Engineer: The target is a fimbrial-type adhesion domain-containing protein.

Target sequence: MKTLSLLLALTSLSAGATDVTLNIEGNIYDTTCQVDSASQNMVVDLGQAVASDFKDIGDTGPWKNFDLKLTNCPPTLTAATISVDGPRDTDHPFKFANSGTAKGVALELADRLDYIVLAPEARFSVVIDAGTHTADFPMAARYYATALPVTAGTFNSVVQATFTYQ

Starting minibinder: MEEKLKEMKEEMEEYLEKLKEENGGELPEEYKGYDPDLDDPEDLVDFMELMYHFTDDEELKEKMKKVLKEYREWKKKQ

Analyst: All structures and outcomes here are computed predictions, untested by experiment.

Engineer: What does E42Y do in the binder's second helix?

Analyst: Computed binding is essentially unchanged. E42 has no stable contact with the target, and the tyrosine design cannot be placed reliably, so its contacts are unknown. The starting design remains the parent sequence.

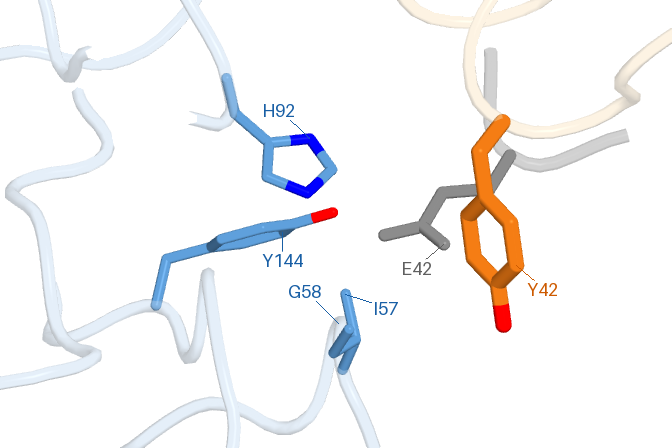
E42Y with target I57, G58, H92 and Y144, showing the old side chain in gray, the new one in orange and target residues in blue. These views use one predicted model apiece and draw its polar contacts as dashes; the text follows the consensus of the predictions, so the two can differ.

Engineer: And R72A, in the third helix?

Analyst: It ranks about the same and is not kept. R72 rests against target Y115 and hydrogen-bonds to the backbone of target D114 and Y115. Alanine gives all that up, while binder Y52 gains a hydrogen bond to target D114, which may compensate.

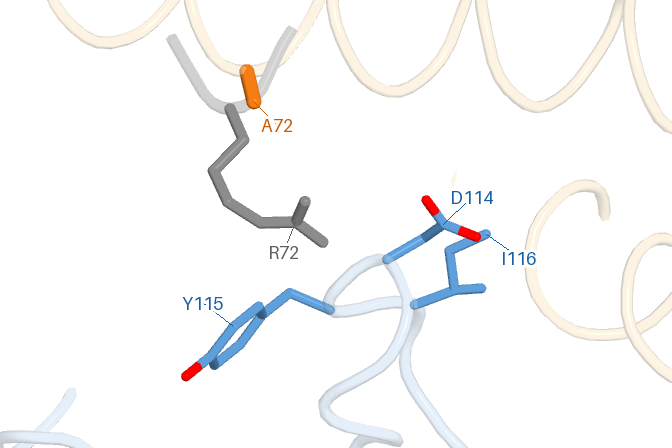
R72A with target D114, Y115 and I116.

Engineer: What about Y34H/H53L, in a loop and the second helix?

Analyst: The pair is expected to hurt and is dropped. In the parent sequence, Y34 lies against target P93 and F94. Binder H53 contacts target I116, L118 and A122 and hydrogen-bonds to the backbone of target V117 and R123. A leucine side chain cannot form such bonds, but the new pose is uncertain and neither substitution can be blamed alone.

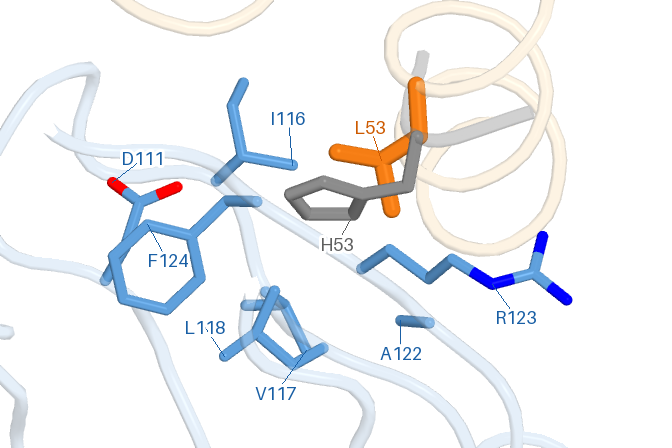
H53L with target D111, I116, V117, L118, A122 and R123.

Engineer: How does E42Q fare?

Analyst: Predicted binding holds level, so the parent sequence stays. The neutral glutamine only grazes target Y144. Binder F54 gains contact with target R123, while binder L50 eases off target F94. The charge at position 42 seems to matter little.

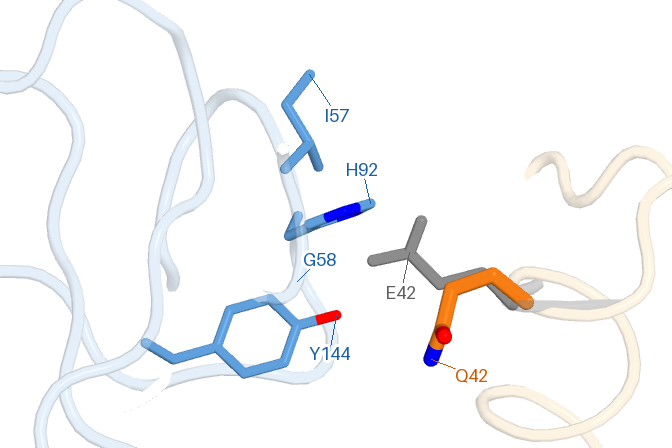
E42Q with target I57, G58, H92 and Y144.

Engineer: And D46M/F47I, both in the second helix?

Analyst: The ranking hardly moves, and neither is retained. Both original residues touch target F94, and D46 also hydrogen-bonds to target H92. Their replacements make no lasting contact, suggesting that these interactions contribute little in this parent sequence.

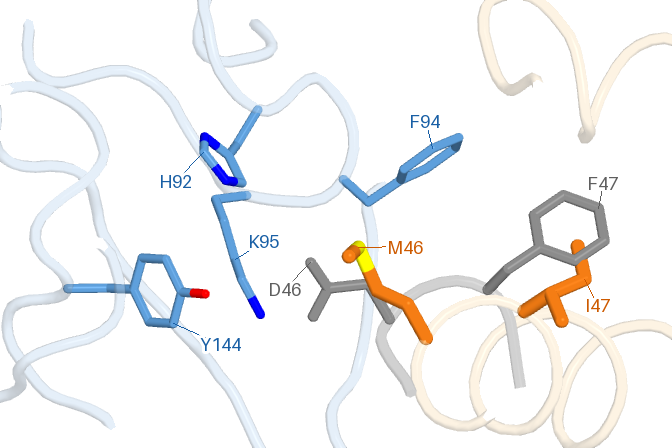
D46M/F47I with target H92, F94, K95 and Y144.

Engineer: What happens with E30P/E49Q, in the loop and the second helix?

Analyst: Computed binding goes up sharply, and this becomes the parent sequence. E49 touches target V117 but sits near the like charge of target E108. Neutral Q49 fits against target I116 and V117 and hydrogen-bonds to the latter's backbone. P30 meets target E121, whereas E30 has no stable partner.

The binder loop also gains hydrogen bonds from the G33 backbone to target R88 and from Y34 to the backbone of target P120, although binder E29 now approaches the like charge of target E121. Less repulsion at 49 and a loop stiffened by proline are both plausible causes, and their shares cannot be separated.

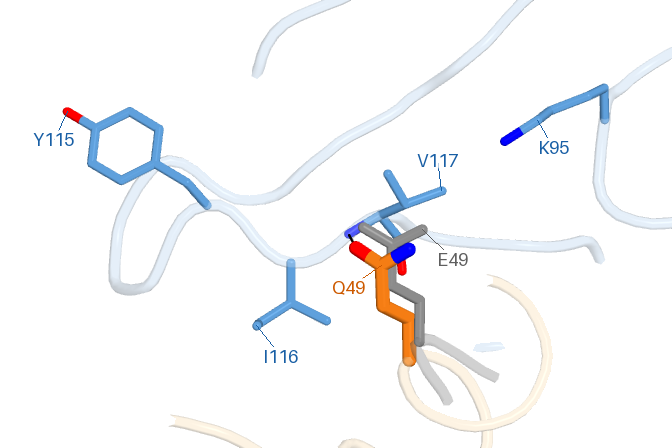
E49Q with target K95, Y115, I116 and V117.

Engineer: What about L50F, one step along the helix?

Analyst: It is predicted to bind much more tightly and is carried forward. Leucine only brushes target F94, A119 and A122, while phenylalanine settles against target F94, E121 and A122. The larger ring probably fills space that leucine leaves open, outweighing the lost packing of binder P30 against target E121.

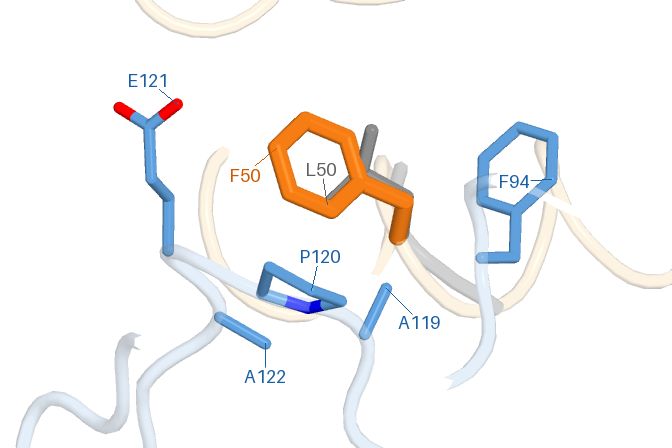
L50F with target F94, A119, P120, E121 and A122.

Engineer: And F54L, near the end of that helix?

Analyst: This design ranks far worse, so F54 stays. The ring lies against target A122 and R123, whereas leucine contacts target E121. The binder loop changes its hold too: P30 and Y31 engage target R88 in place of G33 and Y34, and Y34 loses its bond to target P120. That rearrangement may account for the cost.

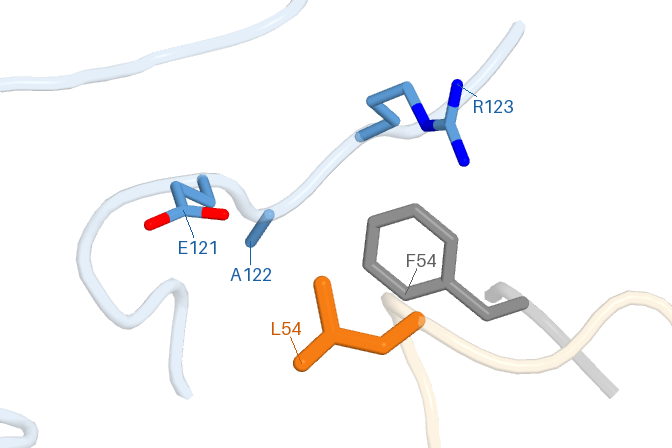
F54L with target E121, A122 and R123.

Engineer: How does F50I compare with the parent sequence?

Analyst: Computed binding goes down steeply, and F50 is retained. Isoleucine still touches target F94 but loses target E121 and A122. The binder shifts, its Y31 meeting target F94 while its Y34 leaves target R88 and P93. Like leucine, isoleucine appears too small to span this patch.

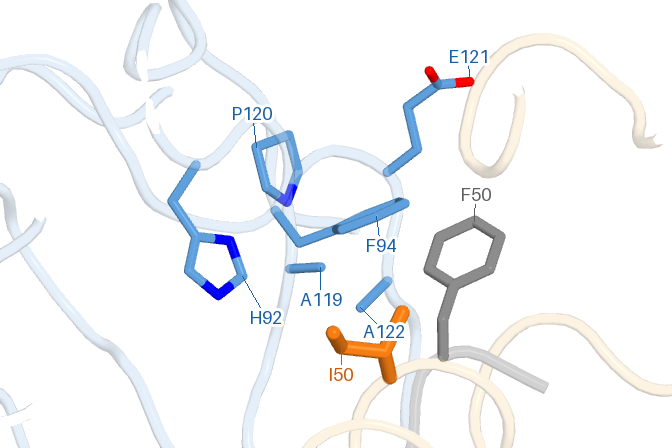
F50I with target H92, F94, A119, E121 and A122.

Engineer: What does Y34F/R72I do?

Analyst: It is predicted to impair binding greatly and is set aside. Lacking the hydroxyl, F34 loses the bond to the backbone of target P120, along with contact to target P93, though it still meets target R88 and F94. I72 loses arginine's hydrogen bonds and only skims target Y115. The tolerance of R72A points toward position 34, but that involves another substitution and parent sequence, so the cause is not isolated.

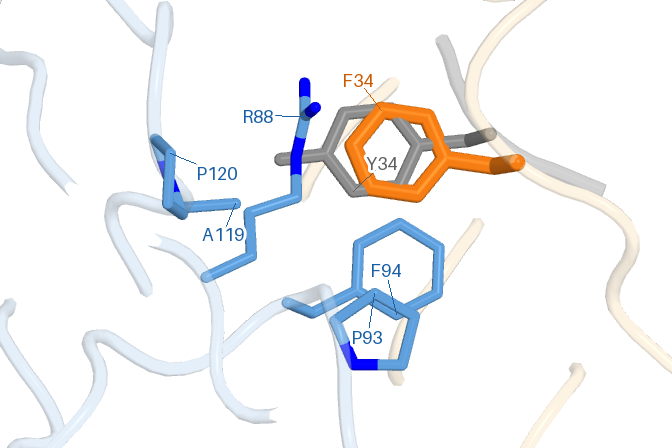
Y34F with target R88, P93, F94 and P120.

Engineer: And P30Y, in the loop?

Analyst: The design is predicted to bind far more weakly, so proline stays. Either residue only grazes target E121, so direct contact does not explain the drop. Binder G33 and Y34 let go of target R88, Y34 loses its bond to target P120, and binder Y34 and D46 engage target H92. Proline may matter by shaping the loop.

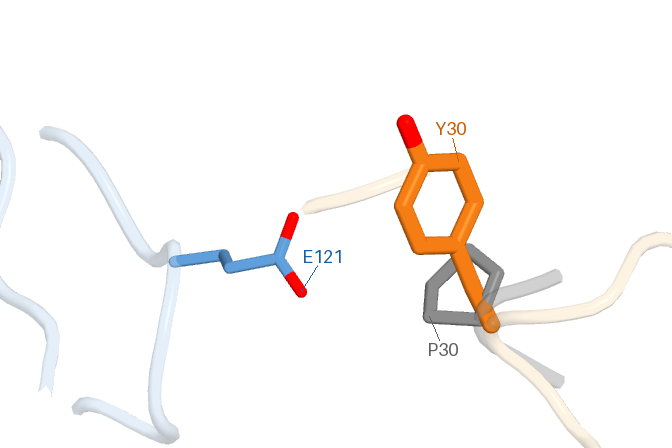
P30Y with target E121, the old binder laid onto the new pose.

Engineer: Returning to position 54, what about F54N?

Analyst: It is expected to help a great deal and joins the parent sequence. The ring's packing against target A122 and R123 gives way to a hydrogen bond from the N54 backbone to that arginine. Binder D56 gains a salt bridge with target R123, and binder P30 and L68 settle against target E121 and I116, respectively. Binder H53 loses contact with target R123, and binder R72 its bond to target Y115. Since the new bond at 54 uses the backbone, asparagine probably acts indirectly, allowing polar pairing that hydrophobic phenylalanine and leucine do not.

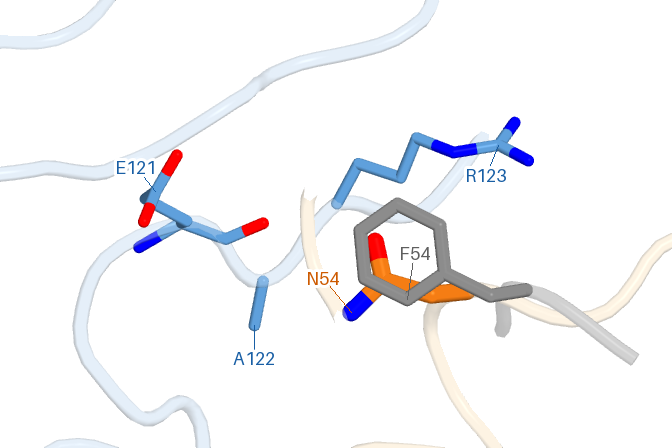
F54N with target E121, A122 and R123.

Engineer: How does Q49L/N54W fare?

Analyst: It ranks much worse and is discarded. Leucine lacks the amide with which Q49 can bond to the backbone of target V117, and tryptophan puts bulk back where the binder meets target R123. Either could be responsible, and the pose is too uncertain to tell.

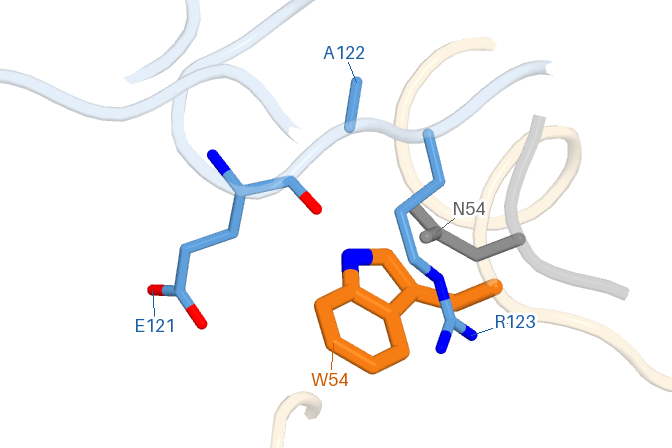
N54W with target E121, A122 and R123.

Engineer: What about Y34E on its own?

Analyst: Computed binding goes down a long way, so Y34 stays. Tyrosine lies against target R88, P93 and F94 and bonds to the backbone of target P120. Glutamate holds none of them, not even the oppositely charged arginine. The binder shifts and its P30 moves onto that patch, which seems to suit a ring better than a carboxylate.

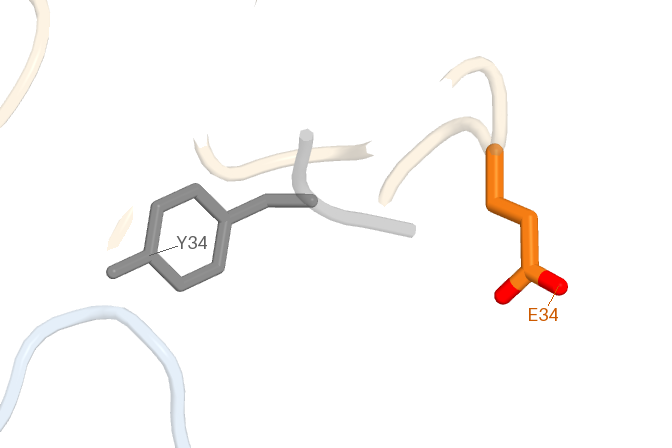
Y34E with the old binder laid onto the new pose and no target residue close enough to draw.

Engineer: And Y34T?

Analyst: This is predicted to impair binding, though less severely, and is not kept. Threonine preserves only the contact with target F94, and binder G33 loses its bond to target R88. Its hydroxyl probably sits on too short a side chain to stand in for tyrosine's.

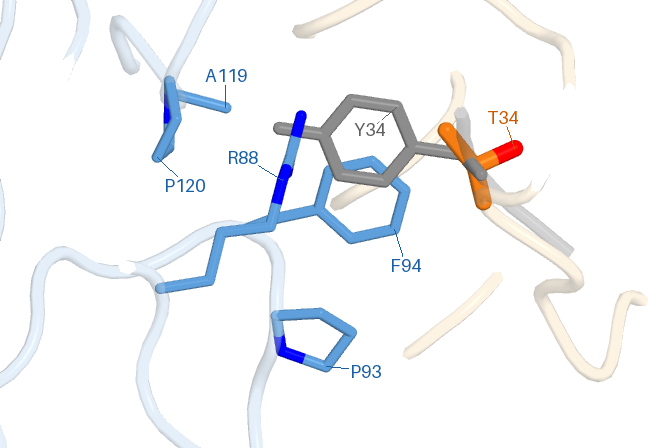
Y34T with target R88, P93, F94 and P120.

Engineer: What does K65N do in the third helix?

Analyst: It makes no appreciable difference to computed binding, and K65 stays. Lysine's packing and salt bridge with target D114 become a hydrogen bond to the same residue, so a neutral polar partner appears sufficient.

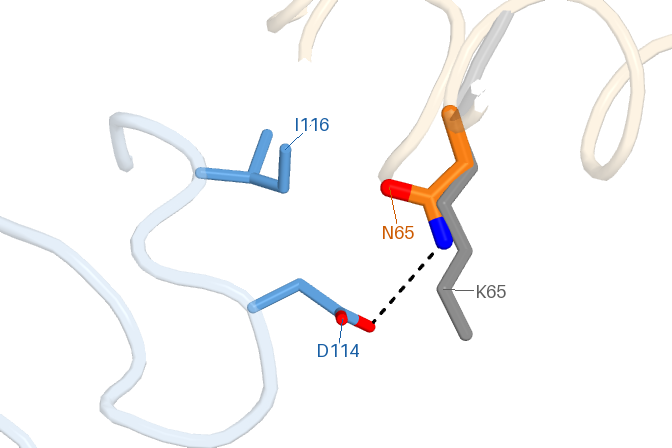
K65N with target D114 and I116.

Engineer: And H53Q/R72Y?

Analyst: The pair is expected to hurt badly and is dropped. In the parent sequence, H53 nestles among target D111, I116, L118 and A122, hydrogen-bonding to D111 and the backbone of target I116 and V117. Binder R72 bonds to the backbone of target D114. Glutamine may not reproduce histidine's mix of flat packing and hydrogen bonding, but with two substitutions and no dependable pose, that remains a guess.

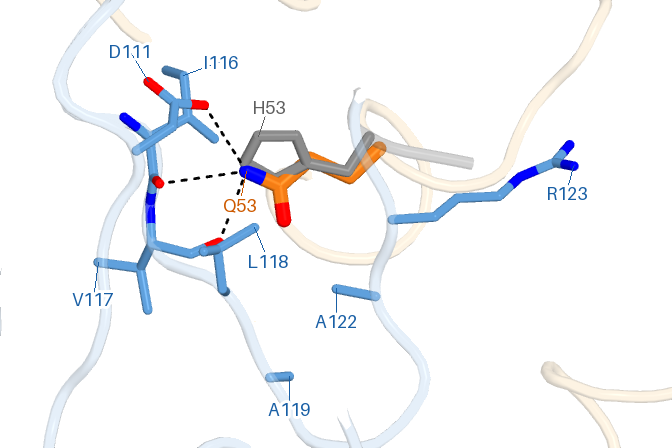
H53Q with target D111, I116, V117, L118 and A122.

Engineer: Which design is best overall?

Analyst: The one carrying E30P/E49Q/L50F/F54N. It ranks far better than the start, and its interface is predicted with confidence.

Final sequence: MEEKLKEMKEEMEEYLEKLKEENGGELPEPYKGYDPDLDDPEDLVDFMQFMYHNTDDEELKEKMKKVLKEYREWKKKQ

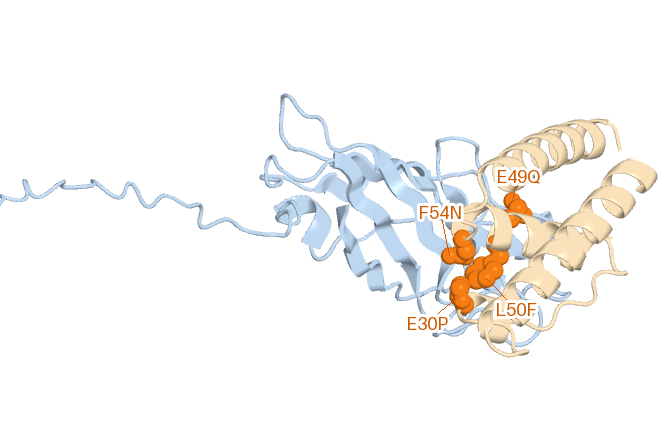
The final complex, with the target in pale blue, the binder in pale orange and the side chains that differ from the start as orange spheres.

Engineer: What does this target want from a binder?

Analyst: The predictions favor two aromatic binder residues around target F94: tyrosine at 34, which also bonds to the backbone of target P120, and phenylalanine at 50, which reaches across to target A122. Along target I116 to L118, they favor side chains that both pack and hydrogen-bond, namely binder Q49 and H53, though that evidence comes only from paired substitutions. They also favor proline at binder position 30, probably for loop shape, and small, polar asparagine at 54, with binder D56 pairing with target R123. Binder positions 42, 46, 47 and 65 tolerate the substitutions tried, and 72 tolerates alanine in the starting design.

In the binder, the predictions disfavor smaller aliphatic residues at 50, glutamate or threonine at 34, tyrosine at 30 and hydrophobic residues at 54. An acidic residue at 49, near target E108, is probably best avoided too, as is anything that pulls binder G33 and Y34 away from target R88 and P120.